Nanobody variants against a HicB-like antitoxin

The target was the HicB-like antitoxin of toxin-antitoxin system domain-containing protein.

Target sequence: MPRAFNVIIERDSEGYYVASVPELRGCHTQAKSLDTLMKRIREAIELCLEVEGETMPSQEFIGIQRVWVETASSHF

Starting nanobody, numbered sequentially along the chain rather than by an antibody scheme: QVQLVETGGGLVQAGGSLRLSCAASGRTLSDYHIAWFRQAPGTEREFVALILWFGMTAYADSVKGRFVISRDNDKNMAYLQMNSLKSEDTAIYYCGAVKGGSSGPRRRPSTYQYWGQGTQVTVSS

Modelled complex:
């Protein structure tokens, strides 16, 4: 039975796309294109499930929300 | 067709280190997963370590923290650095390769399409 995993995609300061999977510890990769990134993260997820077992999905996915906060660093 | 040749095996005392190399010819390994397996007499081929075509790695529990797999796509090479060797590590070590995107468990020997002839590692106490 297929399982879904959440993938967080960000772009770093050098222009690489970086993917991480919050449900699976250590499951991340990067690539110069989104197409390559998705191929890599799919294989990374598969390996994590094979090697370290699976994260039990026990909760309903509702969404991801970005929250803005002031930082303690220089705001001047 | 990919040809794989392992080198770097030998006799070493317990606690010592060895570095195995897996040289490929015929085709570049850049699109391939590479894995090391080992086989002691009277046993089945046992998973040791793997590195996916994009660099993600995994290790057998028995070698975690002692062995490091790596690859150098420019030289068409993969490596297994073996530290803190134990007598239980004595075996013939094989490198295997399978094209990325292929189905199947990455830690099973049957998943791998190409194999080297093996290199003997012997750890004396």
């Amino acid at each position: 039975m297929p399982r879904a995993f959440n993938v967080i995609i960000e772009r770093d300061s050098e222009g690489y796309y970086v993917a991480s999977v919050p449900e699976l510890r250590g499951c991340h990769t990067q690539a110069k294109s989104l197409d390559t990134l998705m191929k890599r993260i799919r294989e990374a997820i598969e390996l994590c499930l094979e090697v370290e077992g699976e994260t039990m999905p026990s909760q309903e996915f509702i969404g991801i929300q970005r929250v803005w906060v002031e930082t303690a660093s220089s705001h001047f | 067709q990919v040809q794989l040749v392992e080198t770097g095996g030998g006799l070493v005392q317990a606690g010592g280190s060895l570095r195995l190399s897996c040289a490929a010819s015929g085709r570049t390994l850049s699109d391939y997963h590479i894995a090391w397996f080992r086989q002691a007499p009277g046993t089945e081929r046992e998973f040791v370590a793997l590195i996916l075509w994009f660099g993600m790695t995994a290790y057998a529990d028995s070698v975690k923290g002692r062995f490091v797999i790596s690859r150098d796509n420019d030289k068409n090479m993969a490596y297994l650095q073996m530290n803190s060797l134990k007598s239980e590590d004595t075996a013939i070590y094989y490198c295997g390769a399978v094209k990325g995107g292929s189905s199947g468990p990455r830690r099973r020997p049957s998943t791998y399409q190409y194999w080297g002839q093996g290199t003997q590692v012997t750890v004396s106490s």

All structures and effects described here are predictions from a structural model, plausible but never measured.

The first variant carried M56A/G101Y, in CDR2 and CDR3, and computed binding went down. Neither it nor the starting nanobody could be placed on the target with confidence, so no contacts explained the difference. The starting sequence remained the reference, the design on which each new variant was built and against which it was compared.

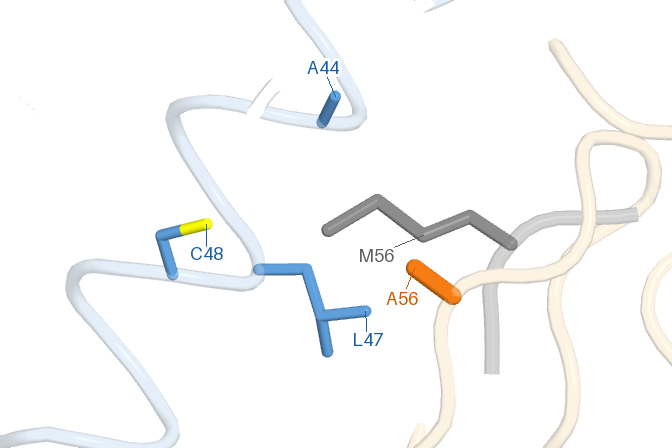
M56A near target Ala44, Leu47 and Cys48, with the old side chain in gray, the new one in orange and target residues in blue. The close-ups each come from a single predicted structure, whose polar contacts are dashed; a bond that most other predictions lack is treated as absent in the text.

L50D/R106M was disfavored by the calculation. It put a negative charge in place of a CDR2 leucine and removed a positive charge from CDR3. The binding position was still uncertain, and neither swap was kept.

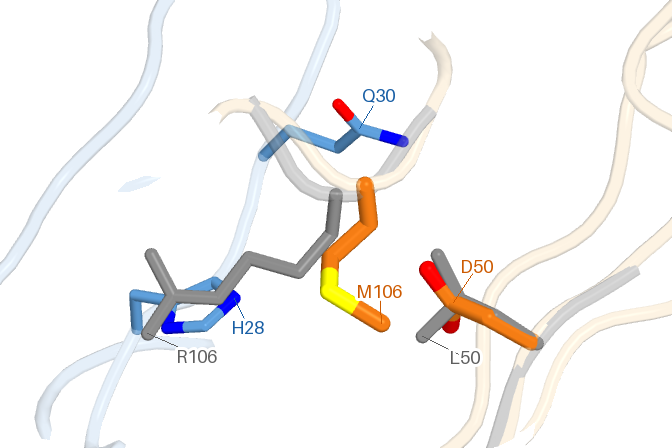
L50D/R106M with target His28 and Gln30, the old binder laid onto the new pose.

With M56F/R107V, computed binding went up, and a defined complex emerged. Phe56 in CDR2 lay against Cys27 in a target loop and against Ala44, Leu47 and Cys48 on the target helix, while Val107 in CDR3 rested on Glu50 of the same helix. A rigid aromatic ring plausibly suited that largely nonpolar patch better than a flexible methionine, although the swaps came together and could not be credited separately. This variant became the reference.

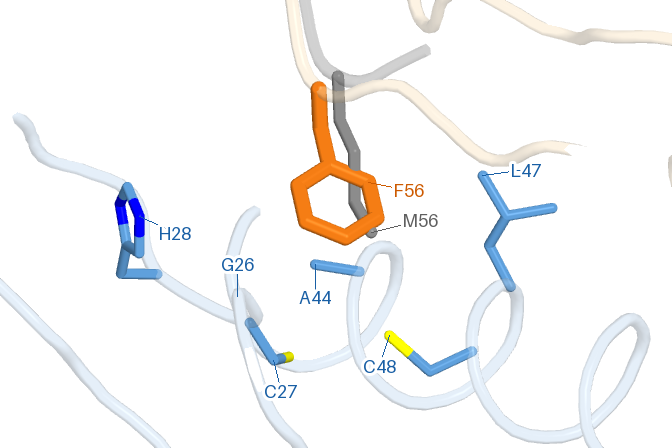
M56F among target Gly26, Cys27, His28, Ala44, Leu47 and Cys48.

F54Y/F56M was predicted to bind more weakly. In the reference, Phe54 of CDR2 had covered Thr29 on a target strand and Arg40 and Glu43 on the helix, next to the patch held by Phe56. With a hydroxyl added to one ring and the other replaced by methionine, the complex was no longer well defined. Either change could have been responsible.

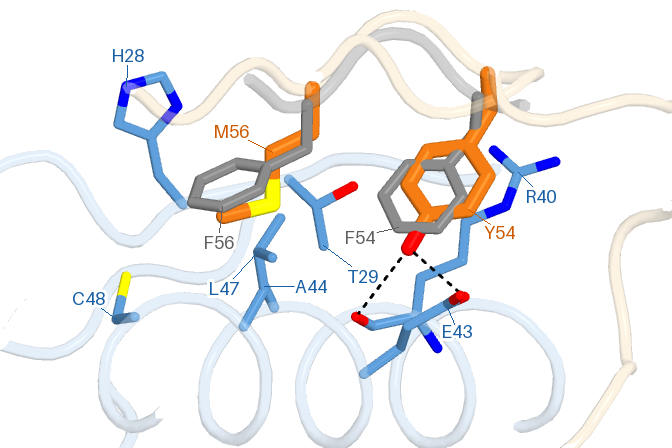
F54Y/F56M with target His28, Thr29, Arg40, Glu43, Ala44, Leu47 and Cys48.

Computed binding fell sharply with F54V alone, and the model again found no reliable placement. Valine is hydrophobic too, but it was probably too short to span target Thr29 and the aliphatic stems of Arg40 and Glu43 as the ring had done. The reference kept Phe54.

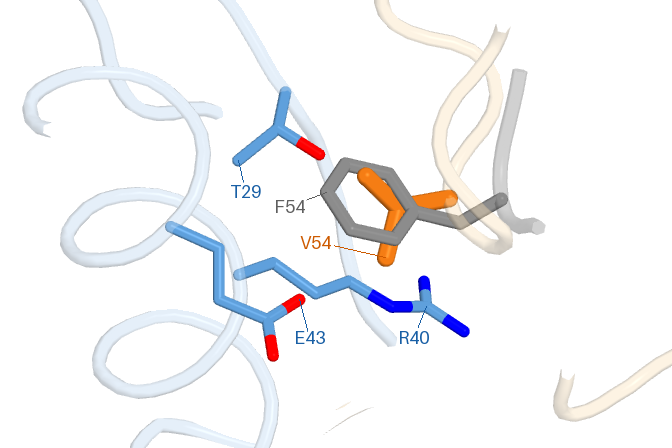
F54V beside target Thr29, Arg40 and Glu43.

W53Y, one position earlier in CDR2, was expected to be a stronger binder. Trp53 had leaned on target Arg40, whereas Tyr53 only grazed Arg40 and Glu43, so added contact did not account for the gain. The smaller ring may have been easier to accommodate beside these charged side chains. Tyr53 was carried into the new reference.

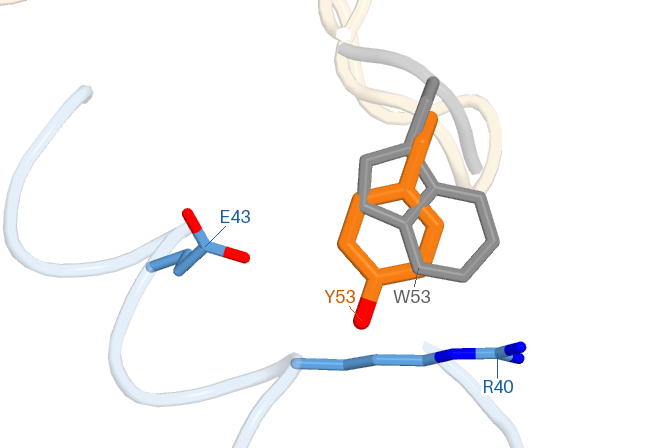
W53Y beside target Arg40 and Glu43.

For F56Y/R106G, computed binding went down. Tyr56 still met target Ala44, Leu47 and Cys48 and added a hydrogen bond to the Gly26 backbone, but it left Cys27. In CDR3, Arg106 had formed salt bridges with target Glu43, Glu46 and Glu50 and a backbone hydrogen bond to Glu50; glycine merely brushed Glu50. The binder's Pro105 picked up target Leu47, while its Phe54 lost Thr29. The new contacts apparently did not repay the losses, and both swaps were dropped.

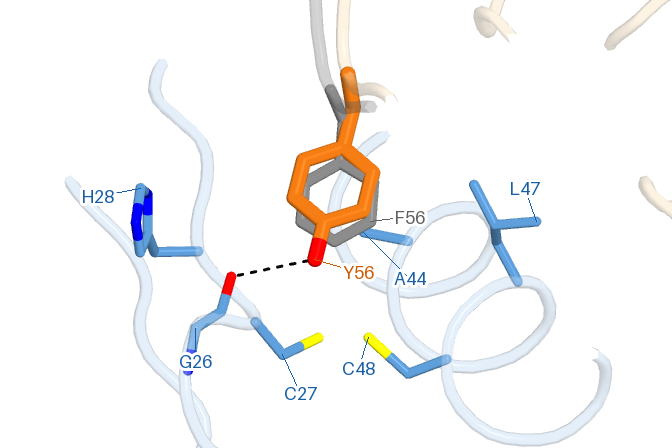
F56Y among target Gly26, Cys27, His28, Ala44, Leu47 and Cys48.

H33N/R108L was strongly favored by the calculation. His33 in CDR1 had hydrogen bonded to target Glu43, but Asn33 made no lasting contact, and neither arginine nor leucine did at CDR3 position 108. The change showed up in other binder residues. Gly101 lost its backbone hydrogen bond to Glu43 and Arg106 its salt bridge there, while Tyr53 now packed against that glutamate and hydrogen bonded to it. Val107 also gained a backbone hydrogen bond to target Glu50. Removing the histidine may have freed Glu43 for the tyrosine, though an indirect effect of Leu108 was also possible. Both swaps entered the reference.

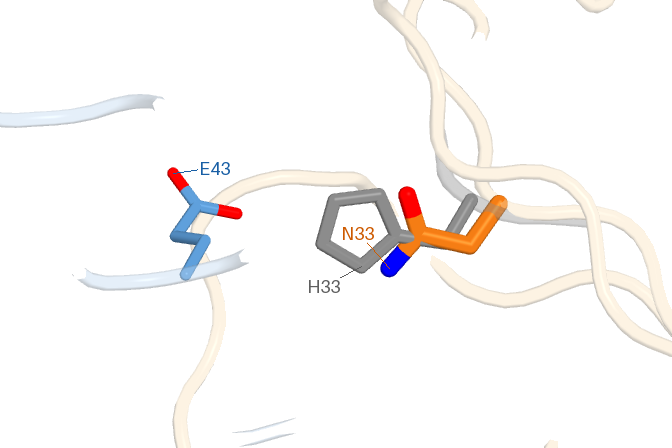
H33N near target Glu43.

A58N/V98A was expected to be a weaker binder. Ala58 in CDR2 had touched target Leu47, and Asn58 reached Val51 as well, placing a polar amide against nonpolar side chains. Position 98 in CDR3 had no persistent target contact in either form. Target Glu43 passed from Tyr53 to the binder's Asn33, Gly101 and Arg106, and Val107 lost its backbone hydrogen bond. The poor chemical match or this rearrangement could have explained the decline, and the reference stood.

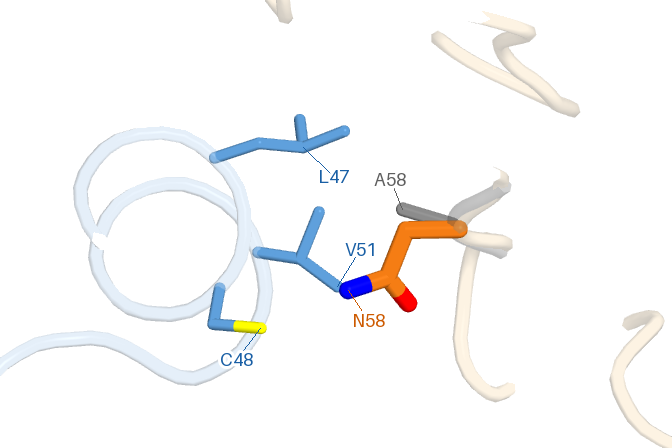
A58N beside target Leu47, Cys48 and Val51.

Computed binding dropped steeply with L52F/F56A, and no dependable complex was found. The binder's Leu52, in CDR2, had sat against target Glu43 and Leu47. A phenylalanine there may have crowded the helix, while alanine at 56 was presumably too small to cover the patch around target Cys27 and Cys48. The pair was discarded without the two effects being separated.

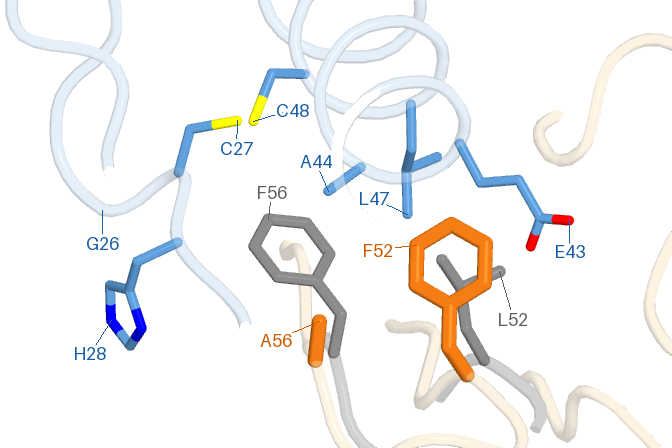
L52F/F56A with target Gly26, Cys27, His28, Glu43, Ala44, Leu47 and Cys48.

G101S/R106K, both in CDR3, left computed binding about the same. Gly101 had only skimmed target Glu43, and Ser101 made no stable contact. Lys106 kept the backbone hydrogen bond to target Glu50 but gave up the arginine's salt bridges to Glu46 and Glu50 and its packing on Leu47 and Glu50. Unless the serine compensated, those side-chain contacts were worth little, as is often true of exposed salt bridges. The reference was unchanged.

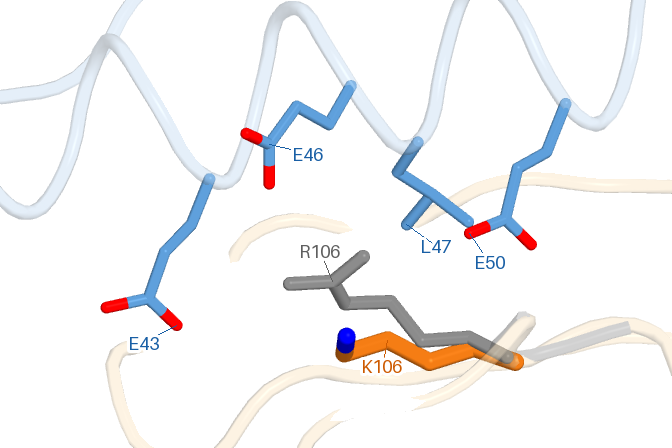
R106K near target Glu43, Glu46, Leu47 and Glu50.

The calculation was similarly indifferent to V107T. Threonine, which has nearly the shape of valine, still lay against target Glu50, although the backbone hydrogen bond was gone. A compact branched side chain seemed sufficient here, with or without a hydroxyl. Val107 stayed.

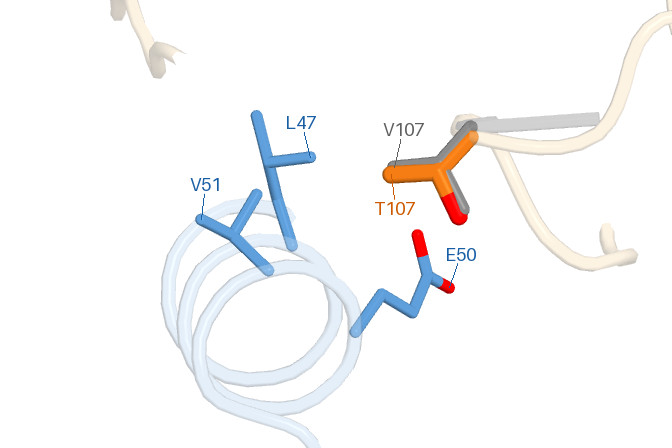
V107T near target Leu47, Glu50 and Val51.

F56W was predicted to bind much more weakly. Like the tyrosine before it, Trp56 retained target Ala44, Leu47 and Cys48 and hydrogen bonded to the Gly26 backbone, but lost Cys27. Tyr53 also let go of target Glu43, which paired with the binder's Asn33 and Arg106 instead. Since this was a single swap, it suggested that the larger ring fitted the patch poorly and disturbed the neighboring CDR2 contacts. Phe56 was retained.

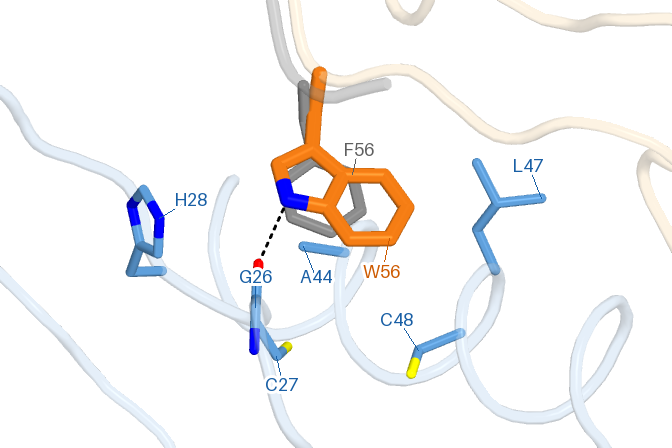
F56W among target Gly26, Cys27, His28, Ala44, Leu47 and Cys48.

F54S/R106K was heavily disfavored. Ser54 reached only target Arg40, giving up the ring's contacts with Thr29 and Glu43. Lys106 kept its backbone hydrogen bond to target Glu50, but its side chain turned to a salt bridge with Glu43. That glutamate also bonded to the binder's Asn33 and Gly101 and no longer to Tyr53. Because R106K had been tolerated in another pairing and F54V had been costly alone, loss of the ring was the likelier cause. Neither swap was adopted.

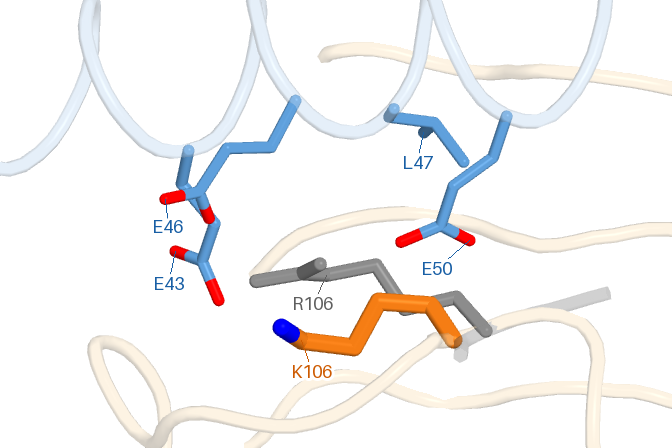
R106K with target Glu43, Glu46, Leu47 and Glu50.

With L52S/G104L, computed binding went down. Ser52 made only slight contact with target Leu47, where the leucine had packed against both Leu47 and Glu43. In CDR3, Leu104 was as marginal against target Glu50 as the glycine had been. The binder's Ala58 also lost its packing on Leu47, and Arg106 its packing on Glu50. Thinner nonpolar cover of the helix was a reasonable explanation, though replacing the glycine could also have strained the loop. The reference held.

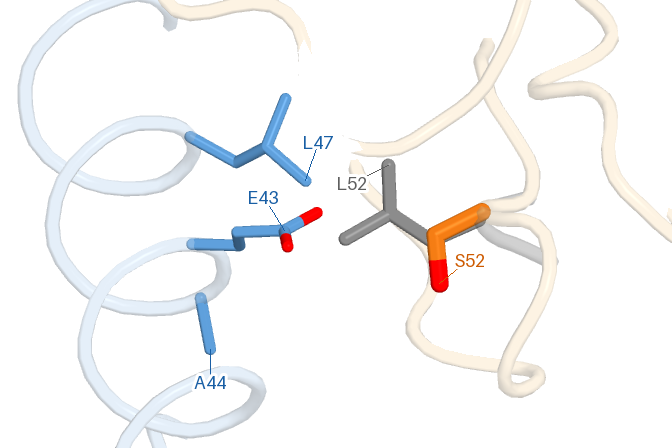
L52S beside target Glu43, Ala44 and Leu47.

F56M/V107R, which restored two starting residues, was expected to be a weaker binder. Met56 kept target Ala44 and Leu47 but missed Cys27 and Cys48. Arg107 added a salt bridge to target Glu50 and a hydrogen bond to its backbone. Elsewhere, the binder's framework Phe47 left target Val51, Phe54 gained Ala44, and Tyr53 moved to Arg40 while Asn33 took over Glu43. The extra polar contacts did not appear to offset these changes, and the variant was set aside.

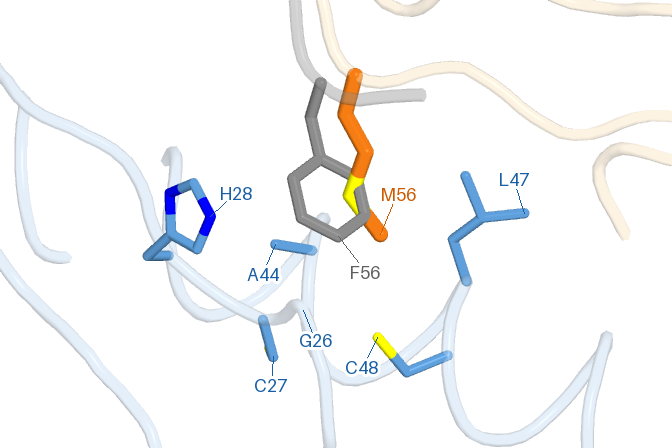
F56M among target Gly26, Cys27, His28, Ala44, Leu47 and Cys48.

L50Y/F56M was predicted to bind far more weakly, and its position on the target could not be established. The binder's Leu50 and Phe56 had both pressed on target Leu47. A bulky tyrosine may not have fitted in the leucine's place, but the simultaneous loss of the ring at 56 left the cause open. Both original side chains stayed in the reference.

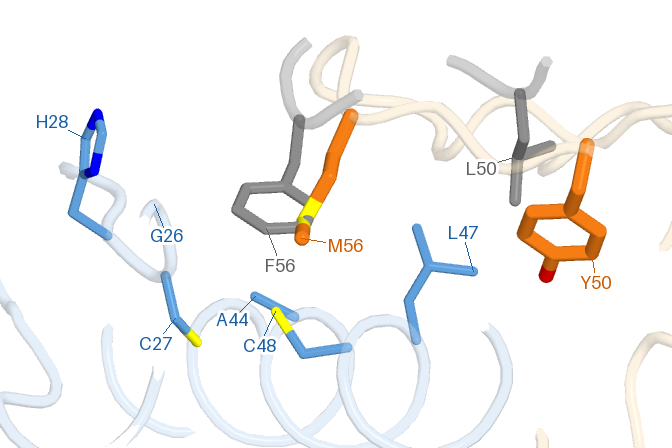
L50Y/F56M with target Gly26, Cys27, His28, Ala44, Leu47 and Cys48.

The calculation disfavored P105K/V107R, and the nanobody shifted on the target. Lys105 in CDR3 packed against target Glu50, which the proline had scarcely reached, while Arg107 left Glu50 for a salt bridge with Glu52 and a hydrogen bond to the Val51 backbone. The binder's Leu50 and Leu52 gained target Val51 but lost Leu47 and Glu43, respectively; its Phe47 lost Val51 and its Phe54 gained Ala44. The added positive charges may have drawn the binder toward the acidic end of the helix at the expense of its earlier packing. The swaps were not kept.

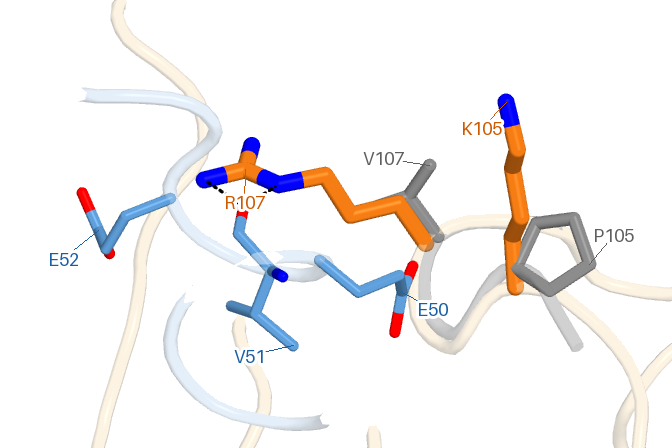
P105K/V107R near target Glu50, Val51 and Glu52, the old binder laid onto the new pose.

V107R by itself sent computed binding down sharply. Arg107 preserved the valine's contacts with target Glu50 and added a hydrogen bond to that residue's backbone, and the binder's Ala58 gained target Val51. However, Tyr53 again surrendered target Glu43, this time to Asn33 and Gly101. The local contacts did not explain the decline, which may have come from the long side chain altering how the loops sat. The result suggested that R107V had contributed to the early gain. It also meant that F56M could not be blamed for the decline of F56M/V107R, since the arginine alone fared worse than that pair.

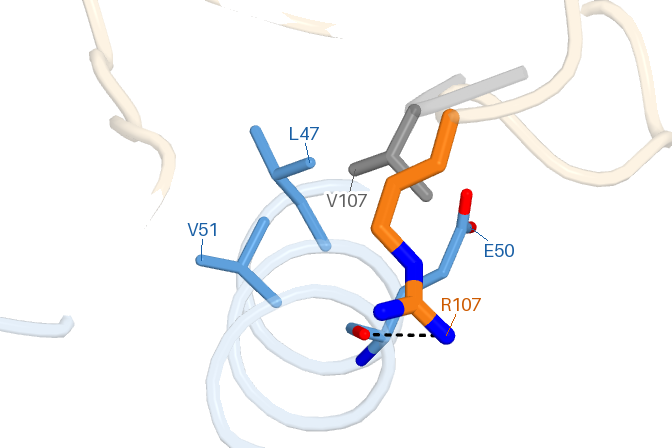
V107R near target Leu47, Glu50 and Val51.

The best design overall was therefore the reference carrying H33N/W53Y/M56F/R107V/R108L. It was predicted to bind much more tightly than the starting nanobody, with moderate confidence in the modelled interface.

Final sequence: QVQLVETGGGLVQAGGSLRLSCAASGRTLSDYNIAWFRQAPGTEREFVALILYFGFTAYADSVKGRFVISRDNDKNMAYLQMNSLKSEDTAIYYCGAVKGGSSGPRVLPSTYQYWGQGTQVTVSS

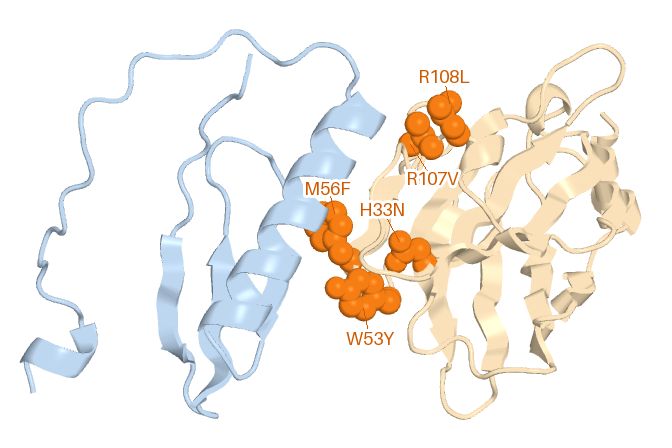
The whole final complex, with the target in pale blue, the binder in pale orange and the side chains that differ from the start as orange spheres.

Overall, the predictions favored a binder that covered the target helix from Arg40 to Val51, and the adjoining Cys27 and Thr29, with closely fitted nonpolar side chains, mostly from CDR2. They favored phenylalanine at binder position 54, over target Thr29, Arg40 and Glu43, and at 56, over Cys27, Ala44, Leu47 and Cys48. Small residues at 54 and tryptophan at 56 were the clearest things to avoid there. The binder's Leu50, Leu52 and Ala58 surrounded target Leu47, with framework Phe47 on Val51. Bulkier or more polar replacements at 50, 52 and 58 were disfavored, although each was tested only alongside another swap.

At target Glu43, the calculation preferred packing and a hydrogen bond from binder Tyr53, an arrangement that appeared with Asn33 and Leu108. Every later variant in which Asn33 took over that glutamate was predicted to bind more weakly. At target Glu50, it favored a compact valine or threonine at binder position 107 over arginine, and accepted arginine or, together with Ser101, lysine at 106. Although the helix was rich in glutamates, adding positive charge to CDR3 of the best design did not raise computed binding, and new hydrogen bonds or salt bridges did not rescue variants that lost the established packing.